A nanobody against an archaeal CheY-like protein

The surface this nanobody covers is a helix rich in glutamates and hydrophobic side chains, together with a neighbouring loop. It belongs to the putative chemotaxis protein CheY of Candidatus Nitrosarchaeum limnium.

Target sequence: MGITAIIIEDDYELCEVEKELLELNEIVVLAIGNNGQEAVELYQKFKPDIVLMDVRMPNYDGIYGIENIRKFDPKSKIIMITAESNDDTIQKINELKASALILKPFDAAKLFKTIDGLFSKTEI

Starting nanobody: QVQLVQSGGGLVQAGGSLRLSCAASVRDILLYVLGWYRQAPGKQRELVADINPRGRTNYADSGKGRFTISRDNAKNTVYLQMNRLKPEDTAVYYCHARNVMDKSARAWGQGTQVTVSS

Folding the sequences together gives this model.
């Protein structure tokens, strides 16, 4: 499966882990960005199959990222990642219709199950 | 919860070598930065080296060039190869693991004595 991804995360250590997890499952990481504005730019440049994006980042957060990507690609597959379990954050992400939401900490099994779920729904 | 079981250590003459091993009881070792710390008598515990899931290493100055950290993710194991040992390296060595996503989640091995005689 030749799935492509971008990672949008300001924590360098977490980027390294996320990249390793994706690559072990043969997902190609095309680029890494550090905020929601870079998410938009990299999405436009690379047109990845999925975006793995943290909710909280300095300056332009993940909410900014998903809102602006969806303006020109409503079918984008965006997995939001957050350490926050508060109702307001979860409600906002649900209102933006993120393709999935993963709470930190998560393991490889949770990530791959989530990704598989996004693509199995589109196969007939 | 991560549990860390160390092996290796012991008494060695100056100039000698030792290899420390630490096995982690985790399902997803790729979520962890693994490392080694040491504590000499009367001193604070200090970092020796750590290694991230992709193999990026960080070494304290005291062992740089003499010590090599490595990890075997398939065996859930981290190693410290210590060469050209000096009496100043005498300490209790501790394996350490921390979750990259939850940096408050940390675990320590039981410690192993390394004694370097002159």
């Amino acid at each position: 499966m030749g799935i492509t991804a971008i990672i949008i995360e300001d924590d360098y250590e977490l980027c390294e882990v996320e990249k390793e997890l994706l690559e072990l499952n043969e997902i190609v990481v095309l680029a890494i960005g550090n905020n929601g504005q870079e998410a938009v730019e990299l999405y436009q440049k690379f047109k990845p199959d999925i975006v793995l994006m943290d909710v909280r980042m300095p300056n332009y957060d993940g909410i900014y990222g998903i809102e602006n990507i969806r303006k020109f690609d409503p079918k984008s597959k965006i997995i939001m990642i957050t350490a926050e379990s508060n109702d307001d954050t979860i409600q906002k992400i649900n209102e933006l219709k993120a393709s999935a939401l993963i709470l930190k900490p998560f393991d490889a099994a949770k990530l791959f199950k989530t990704i598989d779920g996004l693509f199995s729904k589109t196969e007939i | 919860q991560v549990q860390l079981v160390q092996s290796g250590g012991g008494l060695v003459q100056a100039g000698g070598s030792l290899r420390l091993s630490c096995a982690a009881s985790v399902r997803d070792i790729l979520l962890y930065v693994l490392g080694w710390y040491r504590q000499a008598p009367g001193k604070q515990r200090e970092l020796v080296a750590d290694i991230n899931p992709r193999g990026r290493t960080n070494y304290a100055d005291s062992g740089k060039g003499r010590f090599t950290i490595s990890r075997d993710n398939a065996k859930n194991t981290v190693y410290l190869q210590m060469n050209r040992l000096k009496p100043e390296d005498t300490a209790v060595y501790y394996c350490h693991a921390r979750n990259v996503m939850d940096k408050s989640a940390r675990a320590w091995g039981q410690g192993t004595q390394v004694t370097v005689s002159s």

Numbering runs sequentially along each chain, without an antibody scheme. All structures and outcomes here are computed, and real binding may differ.

In CDR1, the binder's L30 touches target E20, L21 and L24, and its L31 touches target D107. Does L30->I + L31->F hurt binding? No, it is predicted to help, and both mutations stay. I30 keeps E20 and L21, while F31 adds target V17, L21 and F106. The ring plausibly bridges hydrophobic surfaces on the helix and loop.

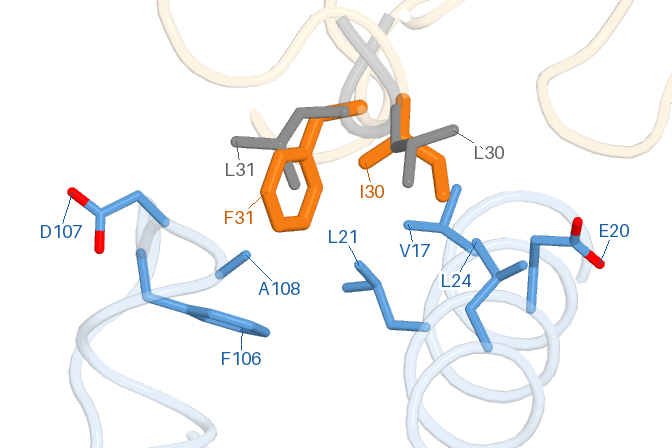
L30->I + L31->F near target V17, L21, F106 and D107, with old side chains gray, new ones orange and target residues blue. Only one of the repeated predictions is pictured each time, with dashes for its possible hydrogen bonds; the text goes by what most predictions agree on, which may be fewer bonds.

The binder's R56, in CDR2, bonds to target Y12 and E16, and V100, in CDR3, rests on target E13, L14 and V17. What comes of R56->E + V100->I? No meaningful shift is predicted, so neither is kept. E56 loses contact, while I100 keeps valine's partners. R56 may be dispensable, or the effects may cancel.

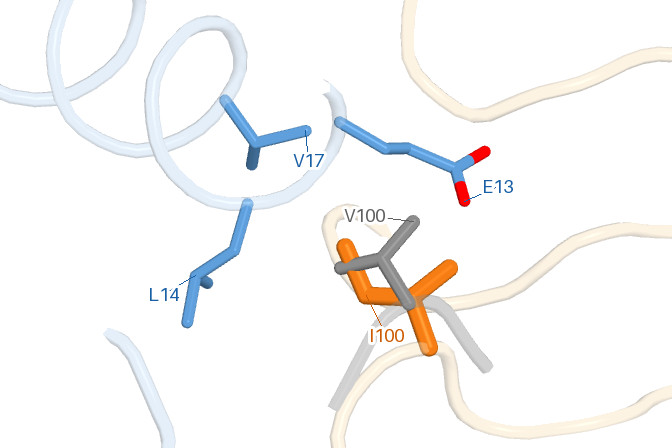
V100->I beside target E13, L14 and V17.

The binder's R54 lies along target E16, K19 and E20 and forms salt bridges with E20 and E23, while R98 pairs with target E13. Should R54->Y + R98->N keep, gain or lose binding? A large loss is expected. Y54 touches only E16 and N98 has no steady partner, probably because neutral side chains cannot replace those charge pairs.

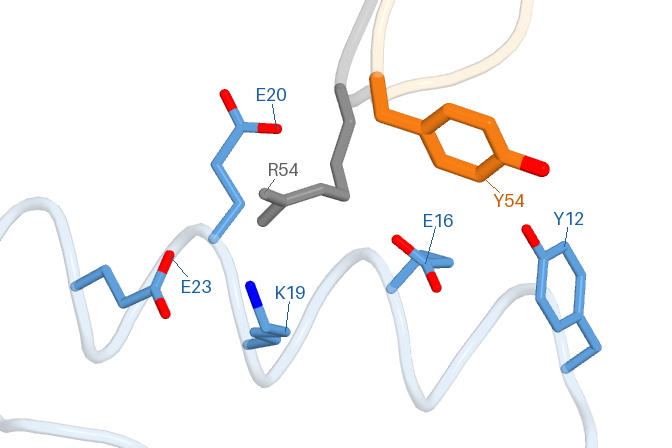
R54->Y near target E16, K19, E20 and E23.

Were the binder to carry F31->V + V100->M, replacing the ring against target V17, L21, F106 and D107 and the valine against E13, L14 and V17, how would it fare? Likely far worse than the best design so far. No reliable binding position emerges. Valine may be too short at 31, or methionine too long at 100.

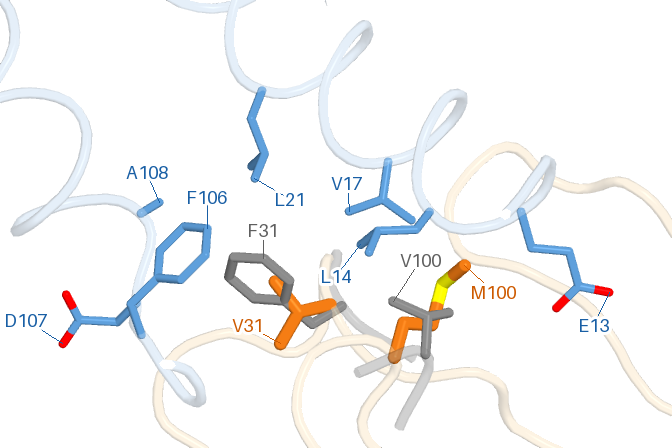
F31->V + V100->M near target L14, V17, L21 and F106.

The binder's N52 hydrogen-bonds to target E16, P53 touches target V17, and N99 has no steady partner. Does binding suffer with N52->K + P53->V + N99->A? No, the prediction improves, and all three carry forward. V53 covers E16 and V17, K52 only grazes target E13 and E16, and A99 makes no lasting contact. Broader packing and added positive charge may outweigh lost contacts with the target's loop, including F106.

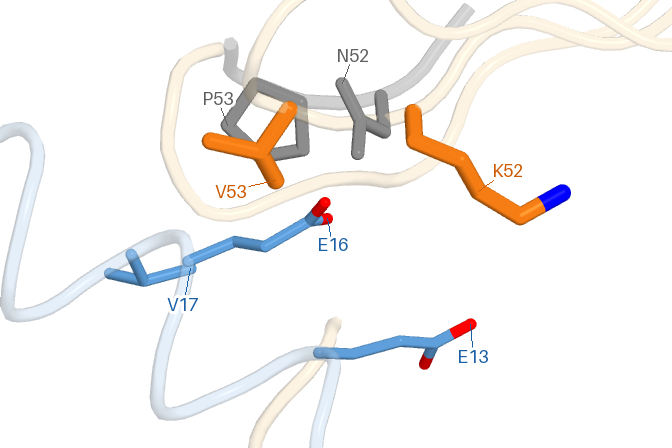
N52->K + P53->V near target E13, E16 and V17.

Now the binder's F31 meets target V17, L21 and D107, V33 brushes E13, and M101 lies against L14, K104, P105 and F106. What follows from F31->L + V33->A + M101->S? A large predicted reduction, with no convincing placement on the target. Every side chain shrinks, which presumably removes too much hydrophobic packing.

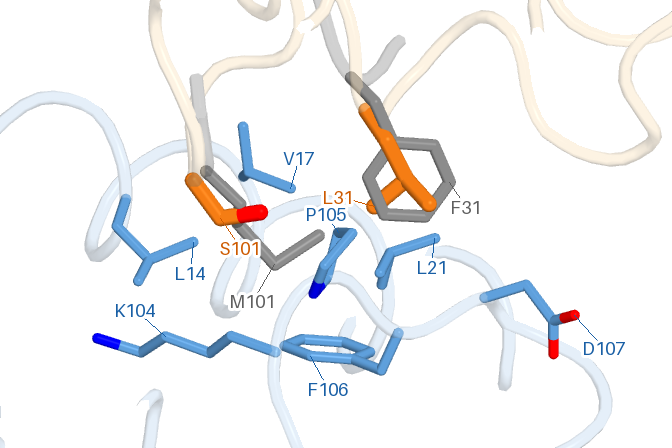
F31->L + M101->S near target L14, V17, L21, P105 and F106.

Is I30->Y + R98->I expected to keep, gain or lose binding, given that I30 sits on target E20 and L21 and R98 pairs with target E13? It is likely to lose heavily, and the arrangement of the complex becomes uncertain. Tyrosine may crowd the helix, and isoleucine offers E13 no charge.

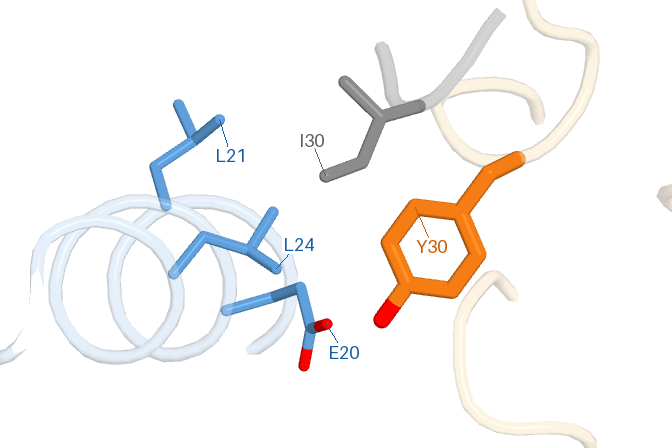
I30->Y beside target E20, L21 and L24.

The binder's K52 skims target E13 and E16, and its R106, in CDR3, has no steady contact. How would K52->R + R106->E fare? Likely better, and this becomes the best design so far. R52 packs against target Y12 and E16, hydrogen-bonding to the first and taking over R56's salt bridge to the second. Arginine's broad charged tip may explain the gain, though E106, still without a partner, could contribute.

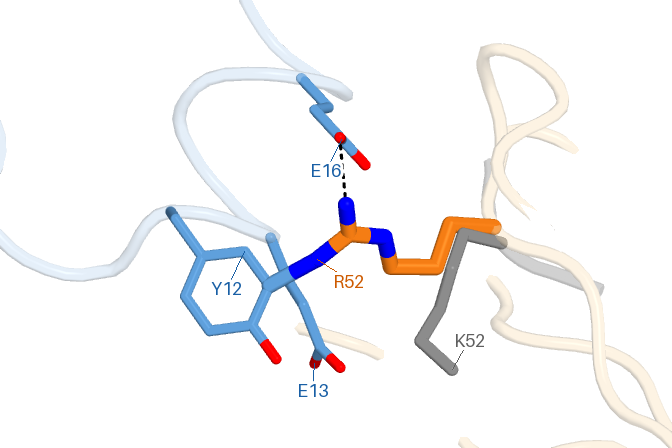
K52->R near target Y12, E13 and E16.

Does F31->L + E106->R hurt, exchanging the ring on target V17, L21 and D107 along with that unengaged binder glutamate? Yes, predicted binding suffers. L31 retains only D107, R106 finds no partner, and R52 loses target E16. Leucine seems unable to reach the helix.

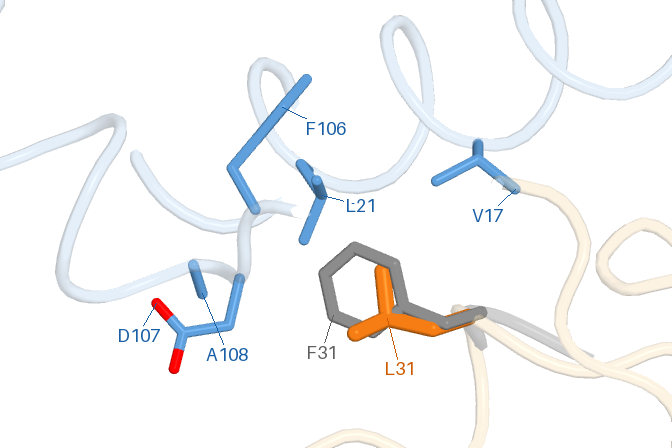
F31->L near target V17, L21 and D107.

In CDR1, the binder's R27 has no steady contact and V33 just reaches target E13. What is the outcome of R27->Y + V33->L? A large predicted reduction. Y27 stays unengaged, L33 presses on E13, and R52 replaces R98 as that glutamate's partner. The extra bulk may disturb the charge pairing.

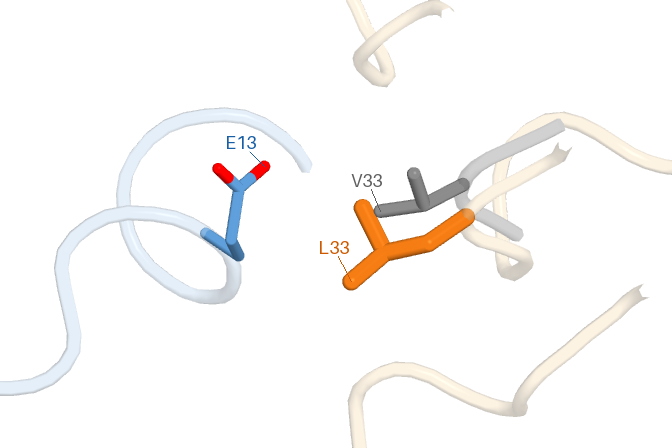
V33->L beside target E13.

The binder's F31 still covers target V17, L21 and D107, and R98 pairs with E13. Would F31->R + R98->I keep, gain or lose binding? A severe loss is expected, with no dependable docking. Putting charge on a hydrophobic patch and a hydrophobic group beside a glutamate probably mismatches both sites.

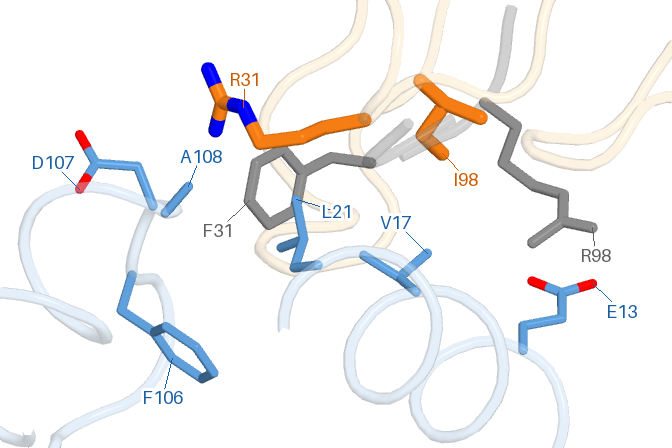
F31->R + R98->I near target E13, V17, L21 and D107.

Suppose F31->Y + V100->S alters both of these binder residues, which meet target V17 and respectively L21 and L14. How would the design compare? Likely far worse, with its placement unresolved. Both mutations introduce a hydroxyl, which may be costly to bury against nonpolar side chains.

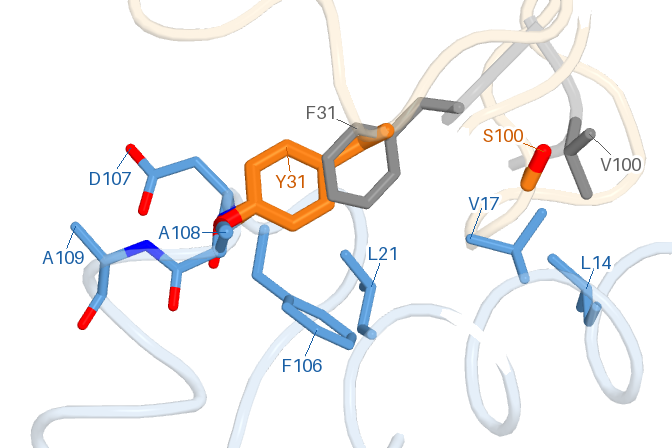
F31->Y + V100->S near target L14, V17 and L21.

The binder's I30 and F31 share target L21, and also touch E20 and V17 respectively. Does I30->M + F31->W hurt? Yes, badly, in the prediction, and no credible complex forms. The longer chain and larger ring may overfill the space together.

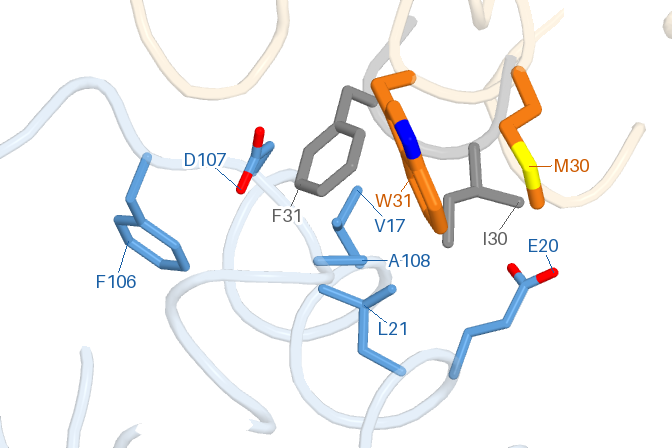
I30->M + F31->W near target V17, E20, L21 and F106.

What results from I30->A + V53->A, where I30 touches target E20 and L21 and V53 now spans E16, V17 and E20? A steep predicted reduction, leaving the binder's position in doubt. Alanines probably leave gaps along the helix.

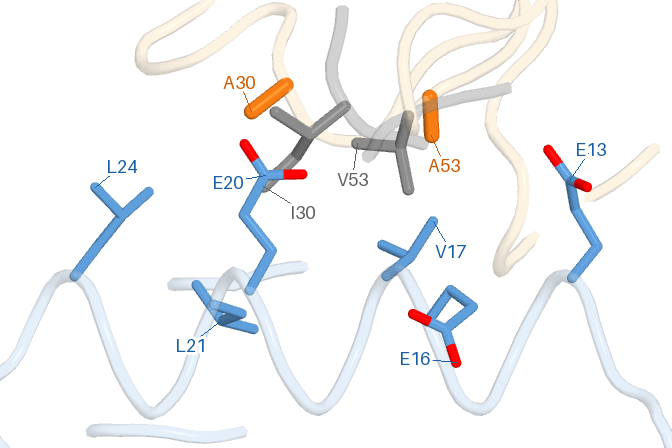
I30->A + V53->A along target E16, V17, E20 and L21.

The binder's V33 borders target E13, and V100 covers E13, L14 and V17. Will V33->I + V100->A hold, gain or lose binding? It is likely to lose a great deal, and no trustworthy arrangement appears. Alanine may uncover the hydrophobic patch, while isoleucine may crowd E13.

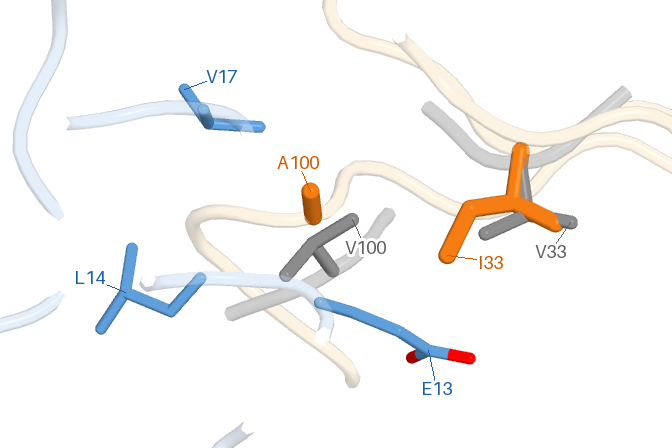
V33->I + V100->A near target E13, L14 and V17.

Were I30->L + F31->L to restore the original leucines, replacing residues that together touch target V17, E20, L21 and D107, how would the binder fare? Likely far worse. L30 keeps only L21, L31 only D107, and M101 loses target K104. The later mutations apparently cannot make up for this thinner packing.

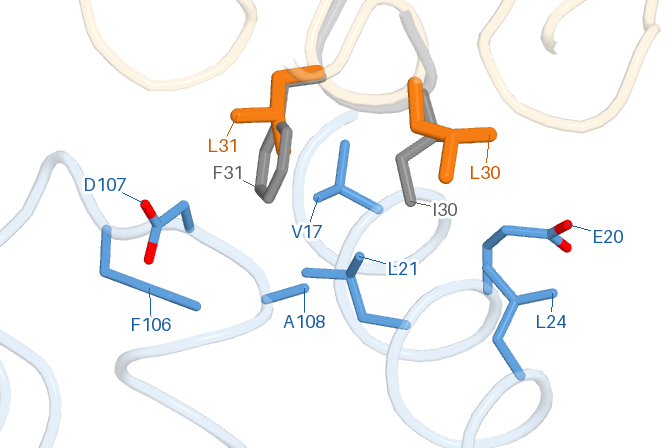
I30->L + F31->L near target V17, E20, L21 and D107.

The binder's I29 has no steady partner, whereas F31 reaches target V17, L21 and D107. Does I29->L + F31->L harm binding? Yes, the prediction worsens. L29 stays unengaged, and L31 again loses V17 and L21. The drop is smaller than when I30 changes with F31, suggesting that isoleucine at 30 matters too.

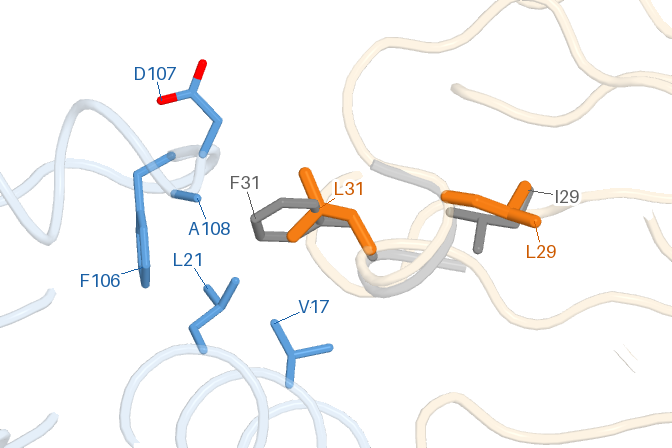
I29->L + F31->L near target V17, L21 and D107.

The binder's V53 lies on target E16, V17 and E20, and R98 pairs with E13. What is the outcome of V53->A + R98->L? A predicted reduction. A53 keeps only V17, L98 has no steady contact, and R52 moves from E16 to E13. That shift may partly compensate for the missing arginine.

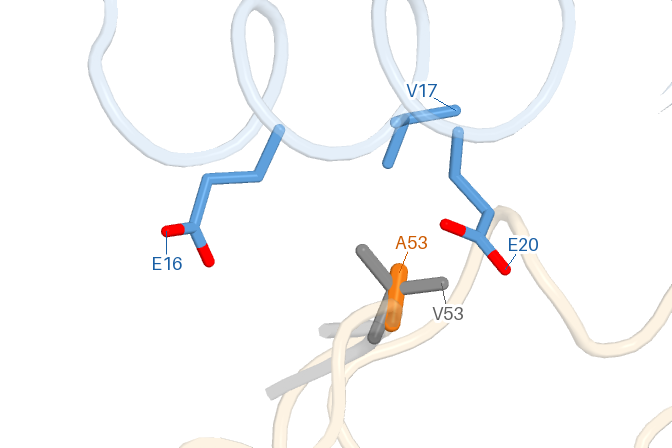
V53->A beside target E16, V17 and E20.

The best design overall carries L30->I + L31->F + N52->R + P53->V + N99->A + R106->E. It is predicted to bind far better than the start, with a confidently modelled interface.

Final sequence: QVQLVQSGGGLVQAGGSLRLSCAASVRDIIFYVLGWYRQAPGKQRELVADIRVRGRTNYADSGKGRFTISRDNAKNTVYLQMNRLKPEDTAVYYCHARAVMDKSAEAWGQGTQVTVSS

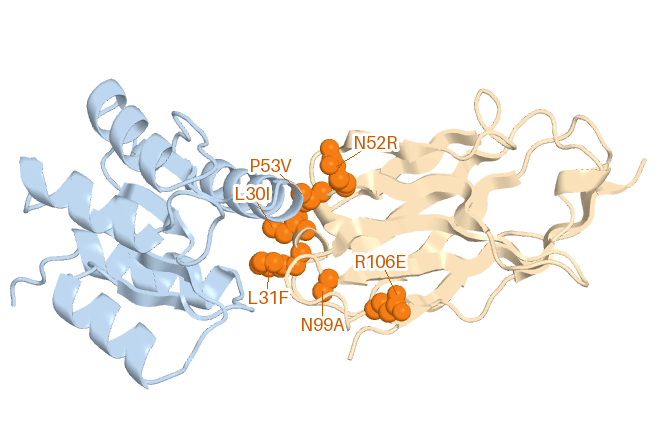
The final complex, with the target pale blue, the binder pale orange and side chains that differ from the start as orange spheres.

What does this target want? The predictions favor closely fitted hydrophobic side chains over its L14, V17 and L21: isoleucine at binder position 30, phenylalanine at 31, valine at 53, valine or perhaps isoleucine at 100, and methionine at 101, reaching the target's K104 to F106. Around these they favor arginines, at 52 for target Y12 and E16, at 54 for E20 and E23, and at 98 for E13.

They disfavor shrinking the hydrophobic contacts or making them polar, adding aromatic bulk at 30 or 31, enlarging V33, and neutralizing R54 or R98. Because the mutations come in groups, each individual preference remains an inference.